The binder covers a surface made mostly of loops on a bacterial isochorismatase-like domain-containing protein. Three stretches of the target form most of this site, which mixes prolines, leucines and aromatic rings with polar side chains and backbone groups.

Target sequence: MNALMVIDLLKDFLEPQGALYCGEAARQIIPFVTAKVTEFRQKEQPVIFIMDAHQKDDLEFNRFPVHCLAGSWGAELIDDLADQAEEYALAKKIFKQRYSGFYGTPLAENLRELAPEEVQVVGVCTNICVLYTVEELCNRDYKVVVYRQGVASFDLQAHNWALAQMESVLGTNVL

Starting nanobody (VHH): QVQLQESGGGLVQAGGSLRLSCAASGNSDSLYLMGWYRQAPGKEREFVAAINYEGYTNYADSVKGRFTISRDNAKNTVYLQMNSLKPEDTAVYYCASIMSGYWGQGTQVTVSS

The two are predicted to dock like this:
Amino acid sequence: MNALMVIDLLKDFLEPQGALYCGEAARQIIPFVTAKVTEFRQKEQPVIFIMDAHQKDDLEFNRFPVHCLAGSWGAELIDDLADQAEEYALAKKIFKQRYSGFYGTPLAENLRELAPEEVQVVGVCTNICVLYTVEELCNRDYKVVVYRQGVASFDLQAHNWALAQMESVLGTNVL
Amino acid sequence: QVQLQESGGGLVQAGGSLRLSCAASGNSDSLYLMGWYRQAPGKEREFVAAINYEGYTNYADSVKGRFTISRDNAKNTVYLQMNSLKPEDTAVYYCASIMSGYWGQGTQVTVSS
């Protein structure tokens, strides 16, 4: 059994009015991500939505605009994914307040219970939340696939560097 | 490389206005999300305002309604119009390419009572 990890496909990152909108190029991953979620649903395999959800007084906001406040519009999944996240019995939402999906969350325990043969990863941003979450997956000896068509960043150089780092140093299979 | 140069700081009486400018050069990907931060003596740097390439803006609560961020993409310049200035707005103001990690050297804004 494989698991799909969907990182930060949230309105603040992917809608033009979002506080940390990653640009039109980033939106181009949405068809690939939605198709991959549908594929996992059809195969009855788990889908884990990793979702930024900050408190208003988060010290991260000294470095970034206020974004993805818990309960706000910006912290919602994009409309293309919202119904699947609510309706699919094997979908889980993991709320995080930092870059890695593991930091301060139940993700490590959830993955031990699932015991996936492979964790497949899509999301934003390639060089931030994706990279740091993939690093922690690899530290736990999970087999990881990252889809080039399913990840994006606002910074193309950082995106390309992060993909190379994941492949050559972390040993992920970048497809 | 990205280079950021602030200008327009100075001394102003409470209730007054200033306009800060940030001239930017470098890779356009690194200039997509631009903003202003400020740091008062003895305090941590705090977010003030951001604007993306499309013109969408975000503001800290403390400046909403008083400050306006704008940009001229043809000139690679970002502006901060600061109205109704208060003594607590006194700080060094930094231009930044947000998430790319580039910073200007800062410009001093001092608001006297």

All structures here are predicted, and every statement about binding comes from computing the quality of their interfaces, with nothing measured. Numbering is sequential along each chain and follows no antibody scheme. Replacements are always in the binder.

The starting design is the first running best. Binder Y32 lies against target Y21 and G23, and binder Y56 against target P16 and Q17. Binder Y37, E44, F47, N58 and I98 meet the target's N62–V66 stretch, while binder M99 spans target L20, F64 and F154.

## Candidate 1: CDR1 and CDR2

D29L with A50P is predicted to be deleterious. In the running best, binder D29 only grazes target F154, D155 and L156, and binder A50 grazes target P65. The candidate has no reliable pose, so its new contacts are unknown. Proline may distort the strand leading into CDR2.

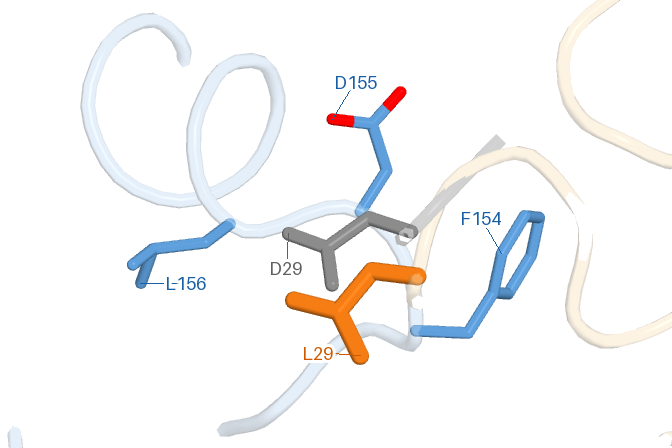
D29L is shown with the old side chain in gray, the new one in orange, and target F154, D155 and L156 in blue. Dashes in these pictures mark polar contacts in a single prediction; only those that persist from model to model count as bonds in the text.

## Candidate 2: histidine and arginine

With Y32H and N52R, predicted binding is weaker. These replace the tyrosine resting on target Y21 and G23 and an asparagine at the fringe of target P16 and Y21. Arginine may be too long for that space, but the model cannot place the binder well enough to tell.

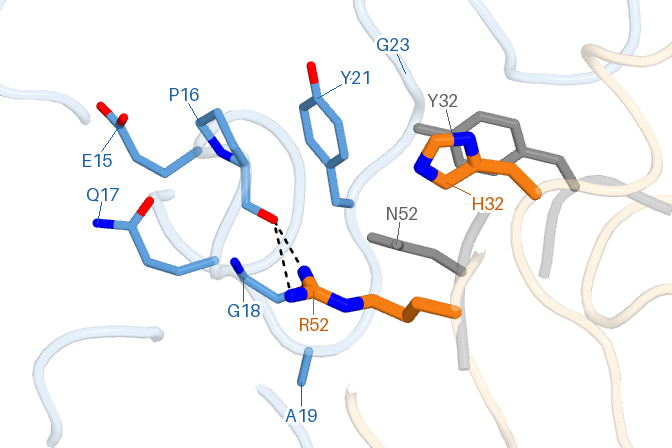
N52R and Y32H appear with target P16, Q17, Y21 and G23.

## Candidate 3: two tryptophans

The predicted effect of A50W and N52W is strongly negative. The original residues lightly touch target P65 and target P16 and Y21, respectively, and no dependable pose emerges with the large rings. Light contact probably does not mean spare room here.

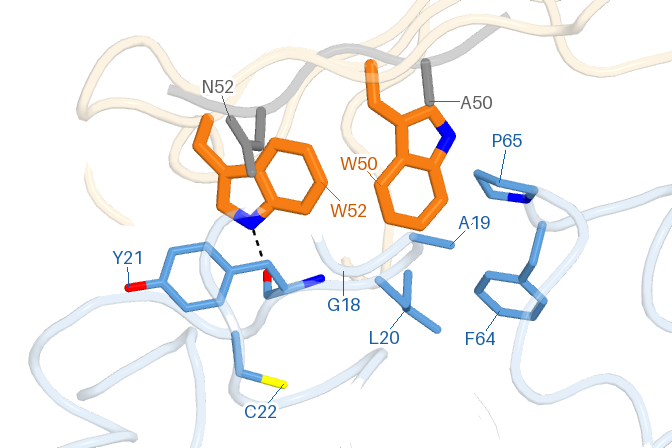
N52W and A50W are drawn with target L20, Y21, F64 and P65.

## Candidate 4: branched side chains

N58L and M99I together decrease predicted affinity sharply, leaving the pose uncertain. Leucine cannot make the side-chain hydrogen bond that binder N58 offers the target V66 backbone. Isoleucine branches near the backbone and may lack methionine's reach across target L20, F64 and F154. Either change could be responsible.

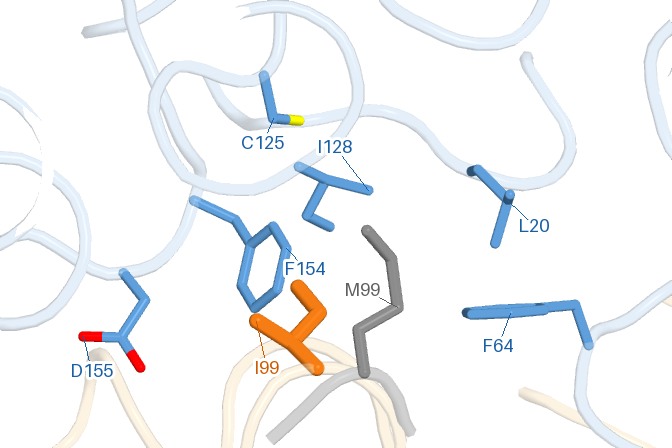
M99I, with the candidate laid onto the earlier design's pose, is shown among target L20, F64, I128 and F154.

## Candidate 5: along CDR2

The design carrying Y56E and N58Y is predicted to bind much more weakly. It gives up the ring covering target P16 and Q17, along with the amide that sits on target P65 and bonds to the V66 backbone. New contacts cannot be assigned, though charged glutamate is probably a poor partner for proline's nonpolar ring.

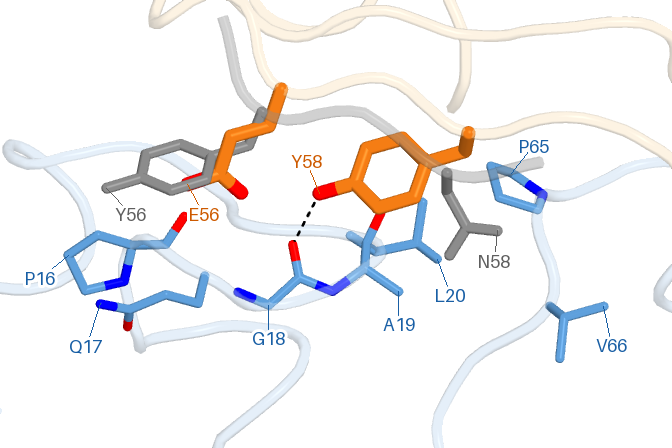
N58Y and Y56E appear with target P16, Q17, P65 and V66.

## Candidate 6: polar to nonpolar

D29F with N52L is predicted to be strongly deleterious. Both old residues make only glancing contacts, near target F154 and Y21 respectively. Nonpolar side chains might seem suited to those rings, but the candidate yields no trustworthy pose, and the contacts leave the loss unexplained.

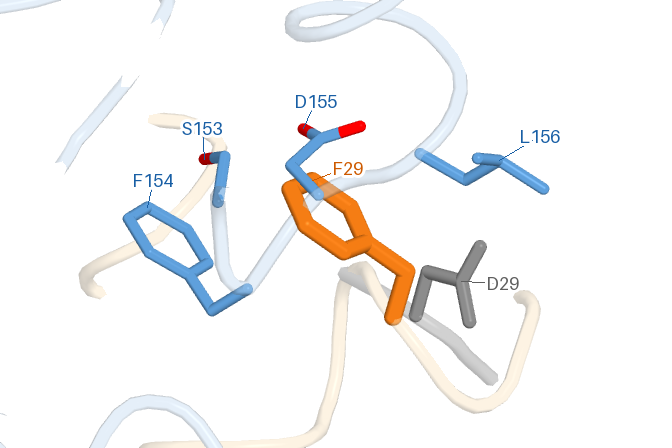
D29F, with the candidate laid onto the earlier design's pose, is drawn with target F154, D155 and L156.

## Candidate 7: two leucines

Predicted binding is far weaker with A50L and M99L, and the binder's placement is unresolved. One leucine adds bulk where alanine just reaches target P65. The other shortens the side chain spanning target L20, F64 and F154. Crowding and lost reach are both plausible.

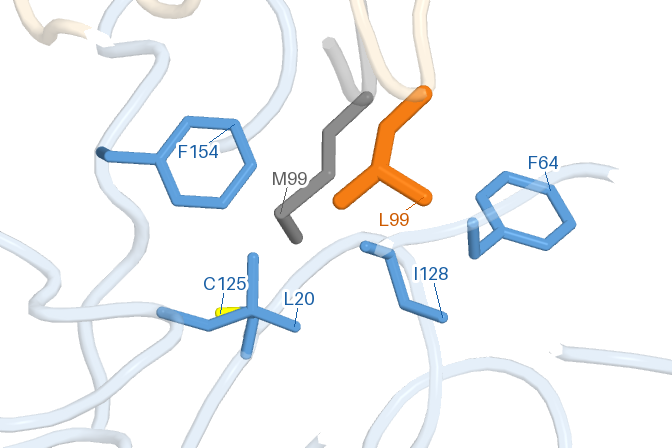
M99L is shown with target L20, F64, I128 and F154.

## Candidate 8: CDR2 and CDR3

For N58I with S100R, the predicted effect is negative. Isoleucine removes the amide that bonds to the target V66 backbone, and arginine puts a long, charged chain where serine skims target F154 and D155. A salt bridge to target D155 is conceivable, but there is no reliable pose to support it.

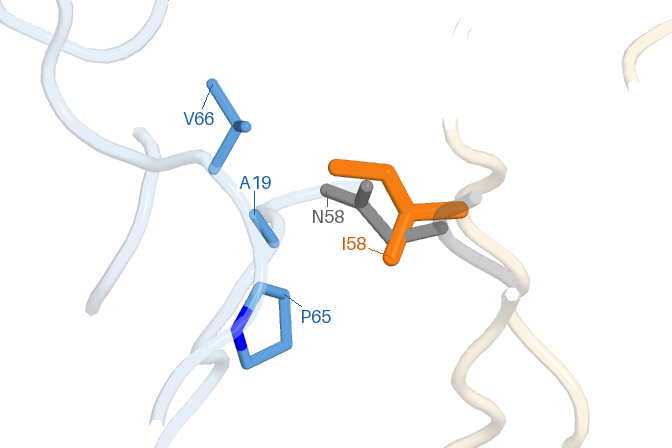
N58I appears with target A19, P65 and V66.

## Candidate 9: neighbours in CDR1

D29I with S30V is predicted to be about neutral, so the starting design remains the running best. The old residues brush the region around target D155, while the new ones make no consistent contact. Elsewhere, binder I98 gains contact with target F64 and binder M99 loses it with target L20, changes that may offset each other.

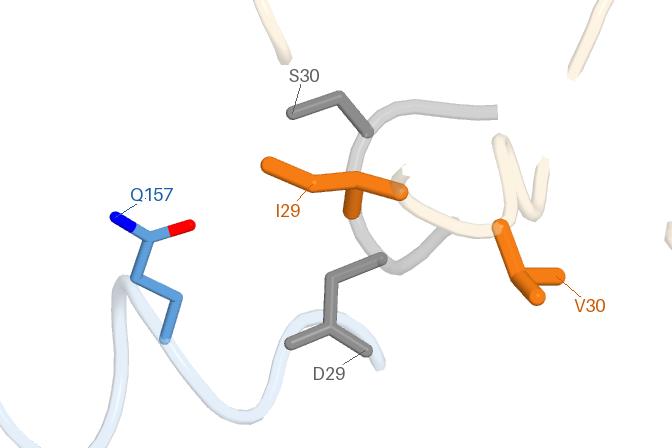
D29I and S30V are shown with target Q157, the old binder laid onto the new pose.

## Candidate 10: valine and leucine

With Y32V and G55L, predicted affinity increases greatly, and this becomes the running best. Where tyrosine rests on target Y21 and G23, valine only skims target Y21, C22, G23 and F154. Binder L33 now lies against target F154 and binder E54 against target P16, although binder I98 eases off target P65.

The smaller side chain may let neighbouring residues settle closer. Binder position 55 makes no consistent contact before or after, but replacing glycine could reshape CDR2, so neither replacement can take the credit alone.

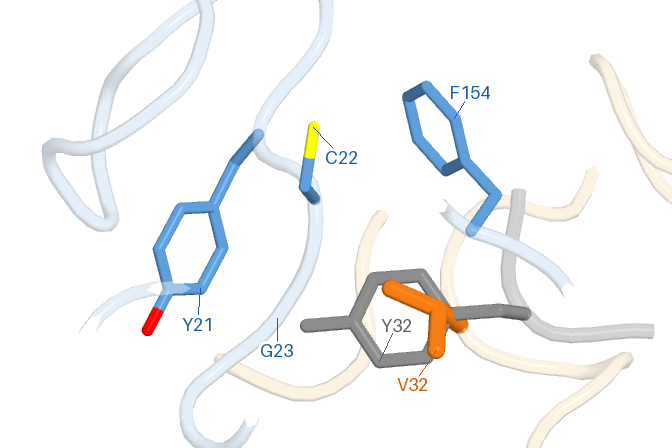
Y32V is drawn with target Y21, C22, G23 and F154.

## Candidate 11: smaller side chains

Adding Y53T and S100A is predicted to be beneficial, and both are carried forward in the running best. Binder position 53 has no lasting target contact in either form, and alanine at 100 grazes target F154 and D155 just as serine does. The contacts do not explain the gain.

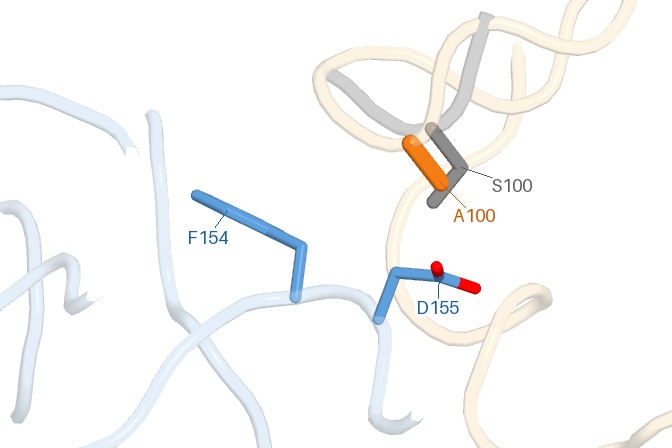
S100A appears with target F154 and D155.

## Candidate 12: aspartate and serine

Predicted affinity decreases with N58D and A100S. Binder N58 sits against target P65, whereas aspartate only brushes target A19, P65 and V66, perhaps because a charge is costly to bury there. Binder I98 regains contact with target P65. The restored serine has the same light contacts as alanine, but may share in the loss.

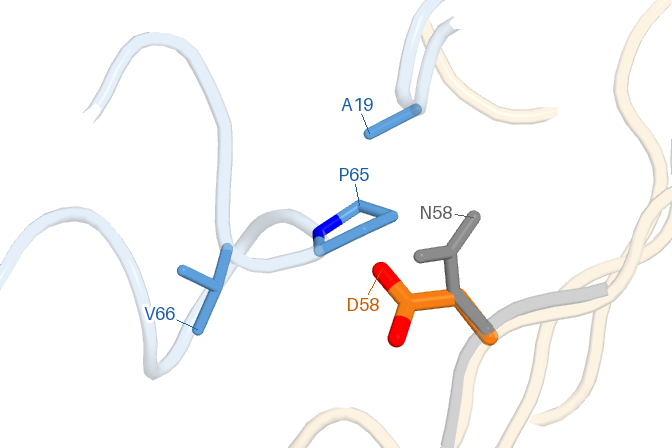
N58D is shown with target A19, P65 and V66.

## Candidate 13: leucine and aspartate

V32L with Y56D has a strongly negative predicted effect. In the running best, binder V32 fits against target G23 and binder Y56 covers target P16 and Q17. Both contacts become marginal, and binder L33 loses its hold on target F154. Regained contacts from binder N58 to the target V66 backbone and from binder I98 to target P65 do not compensate. Leucine may be too large, and aspartate too small and polar to stand in for a ring.

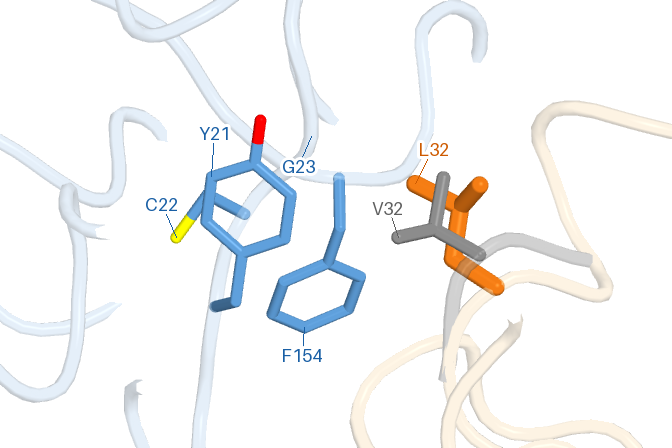
V32L appears with target Y21, C22, G23 and F154.

## Candidate 14: two hydroxyls

L33Y and N58S make predicted binding much weaker. Binder L33 contacts both target L20 and F154. Tyrosine keeps the first and adds a hydrogen bond to the target A19 backbone, but gives up the second. Serine only skims target P65, and binder S30 loses a hydrogen bond to target D155. The new bond seems a poor trade for these contacts.

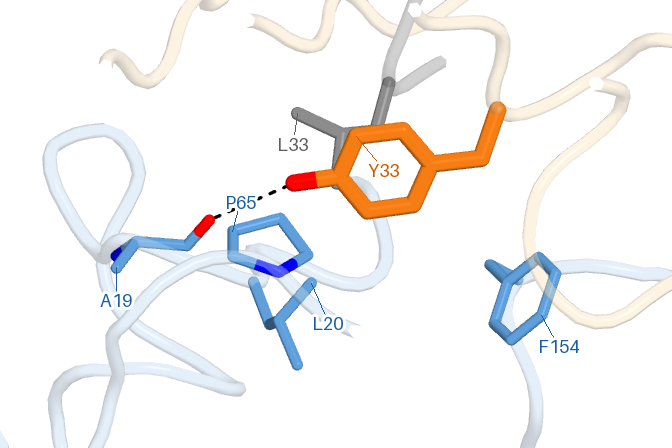
L33Y is drawn with target A19, L20, P65 and F154.

## Candidate 15: neighbours in CDR3

I98F with M99L is predicted to be highly deleterious. Phenylalanine firms up a light contact with target P65, while leucine keeps target L20 and F154 but loses F64. Binder Y37 gains a hydrogen bond to the target F64 backbone. However, binder V32 and L33 loosen from target G23 and F154 respectively, and binder F47 loses its backbone hydrogen bond with target N62. Such scattered changes suggest that the whole binder shifts.

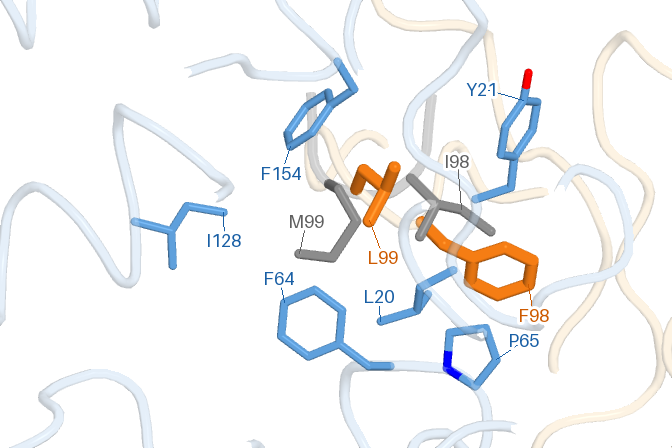
M99L and I98F are shown with target L20, F64, P65 and F154.

## The resulting design

Candidate 11 is the best overall, carrying Y32V, Y53T, G55L and S100A. It is predicted to bind much more tightly than the starting design, and its interface is modelled with confidence.

Final sequence: QVQLQESGGGLVQAGGSLRLSCAASGNSDSLVLMGWYRQAPGKEREFVAAINTELYTNYADSVKGRFTISRDNAKNTVYLQMNSLKPEDTAVYYCASIMAGYWGQGTQVTVSS

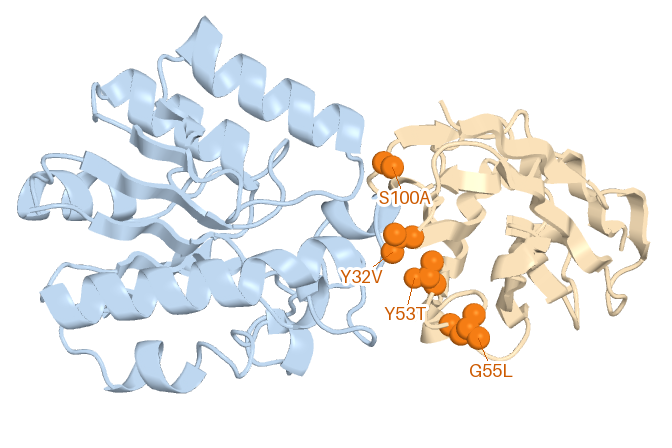
The whole final complex has the target in pale blue, the binder in pale orange, and side chains that differ from the start as orange spheres.

The predictions favor nonpolar side chains against target L20, F64 and F154, with flexible binder M99 reaching all three and binder L33 adding contact with L20 and F154. Along the target's P16–G23 loop, they favor a compact valine at binder position 32, an aromatic ring at 56 with E54 nearby, and an asparagine at 52 that bonds to the target P16 backbone and rests on Y21.

Binder framework residues Y37 and F47 supply aromatic packing and hydrogen bonds to the backbone along target N62–P65, joined by the neutral amide of binder N58 against P65. Binder S30 and Y102 meet target D155.

The predictions argue against bulk at binder positions 50 and 52, branched side chains at 99, tyrosine at 33, acids at 56, and every replacement tried at 58. Because replacements always come in pairs here, each of these preferences remains an inference.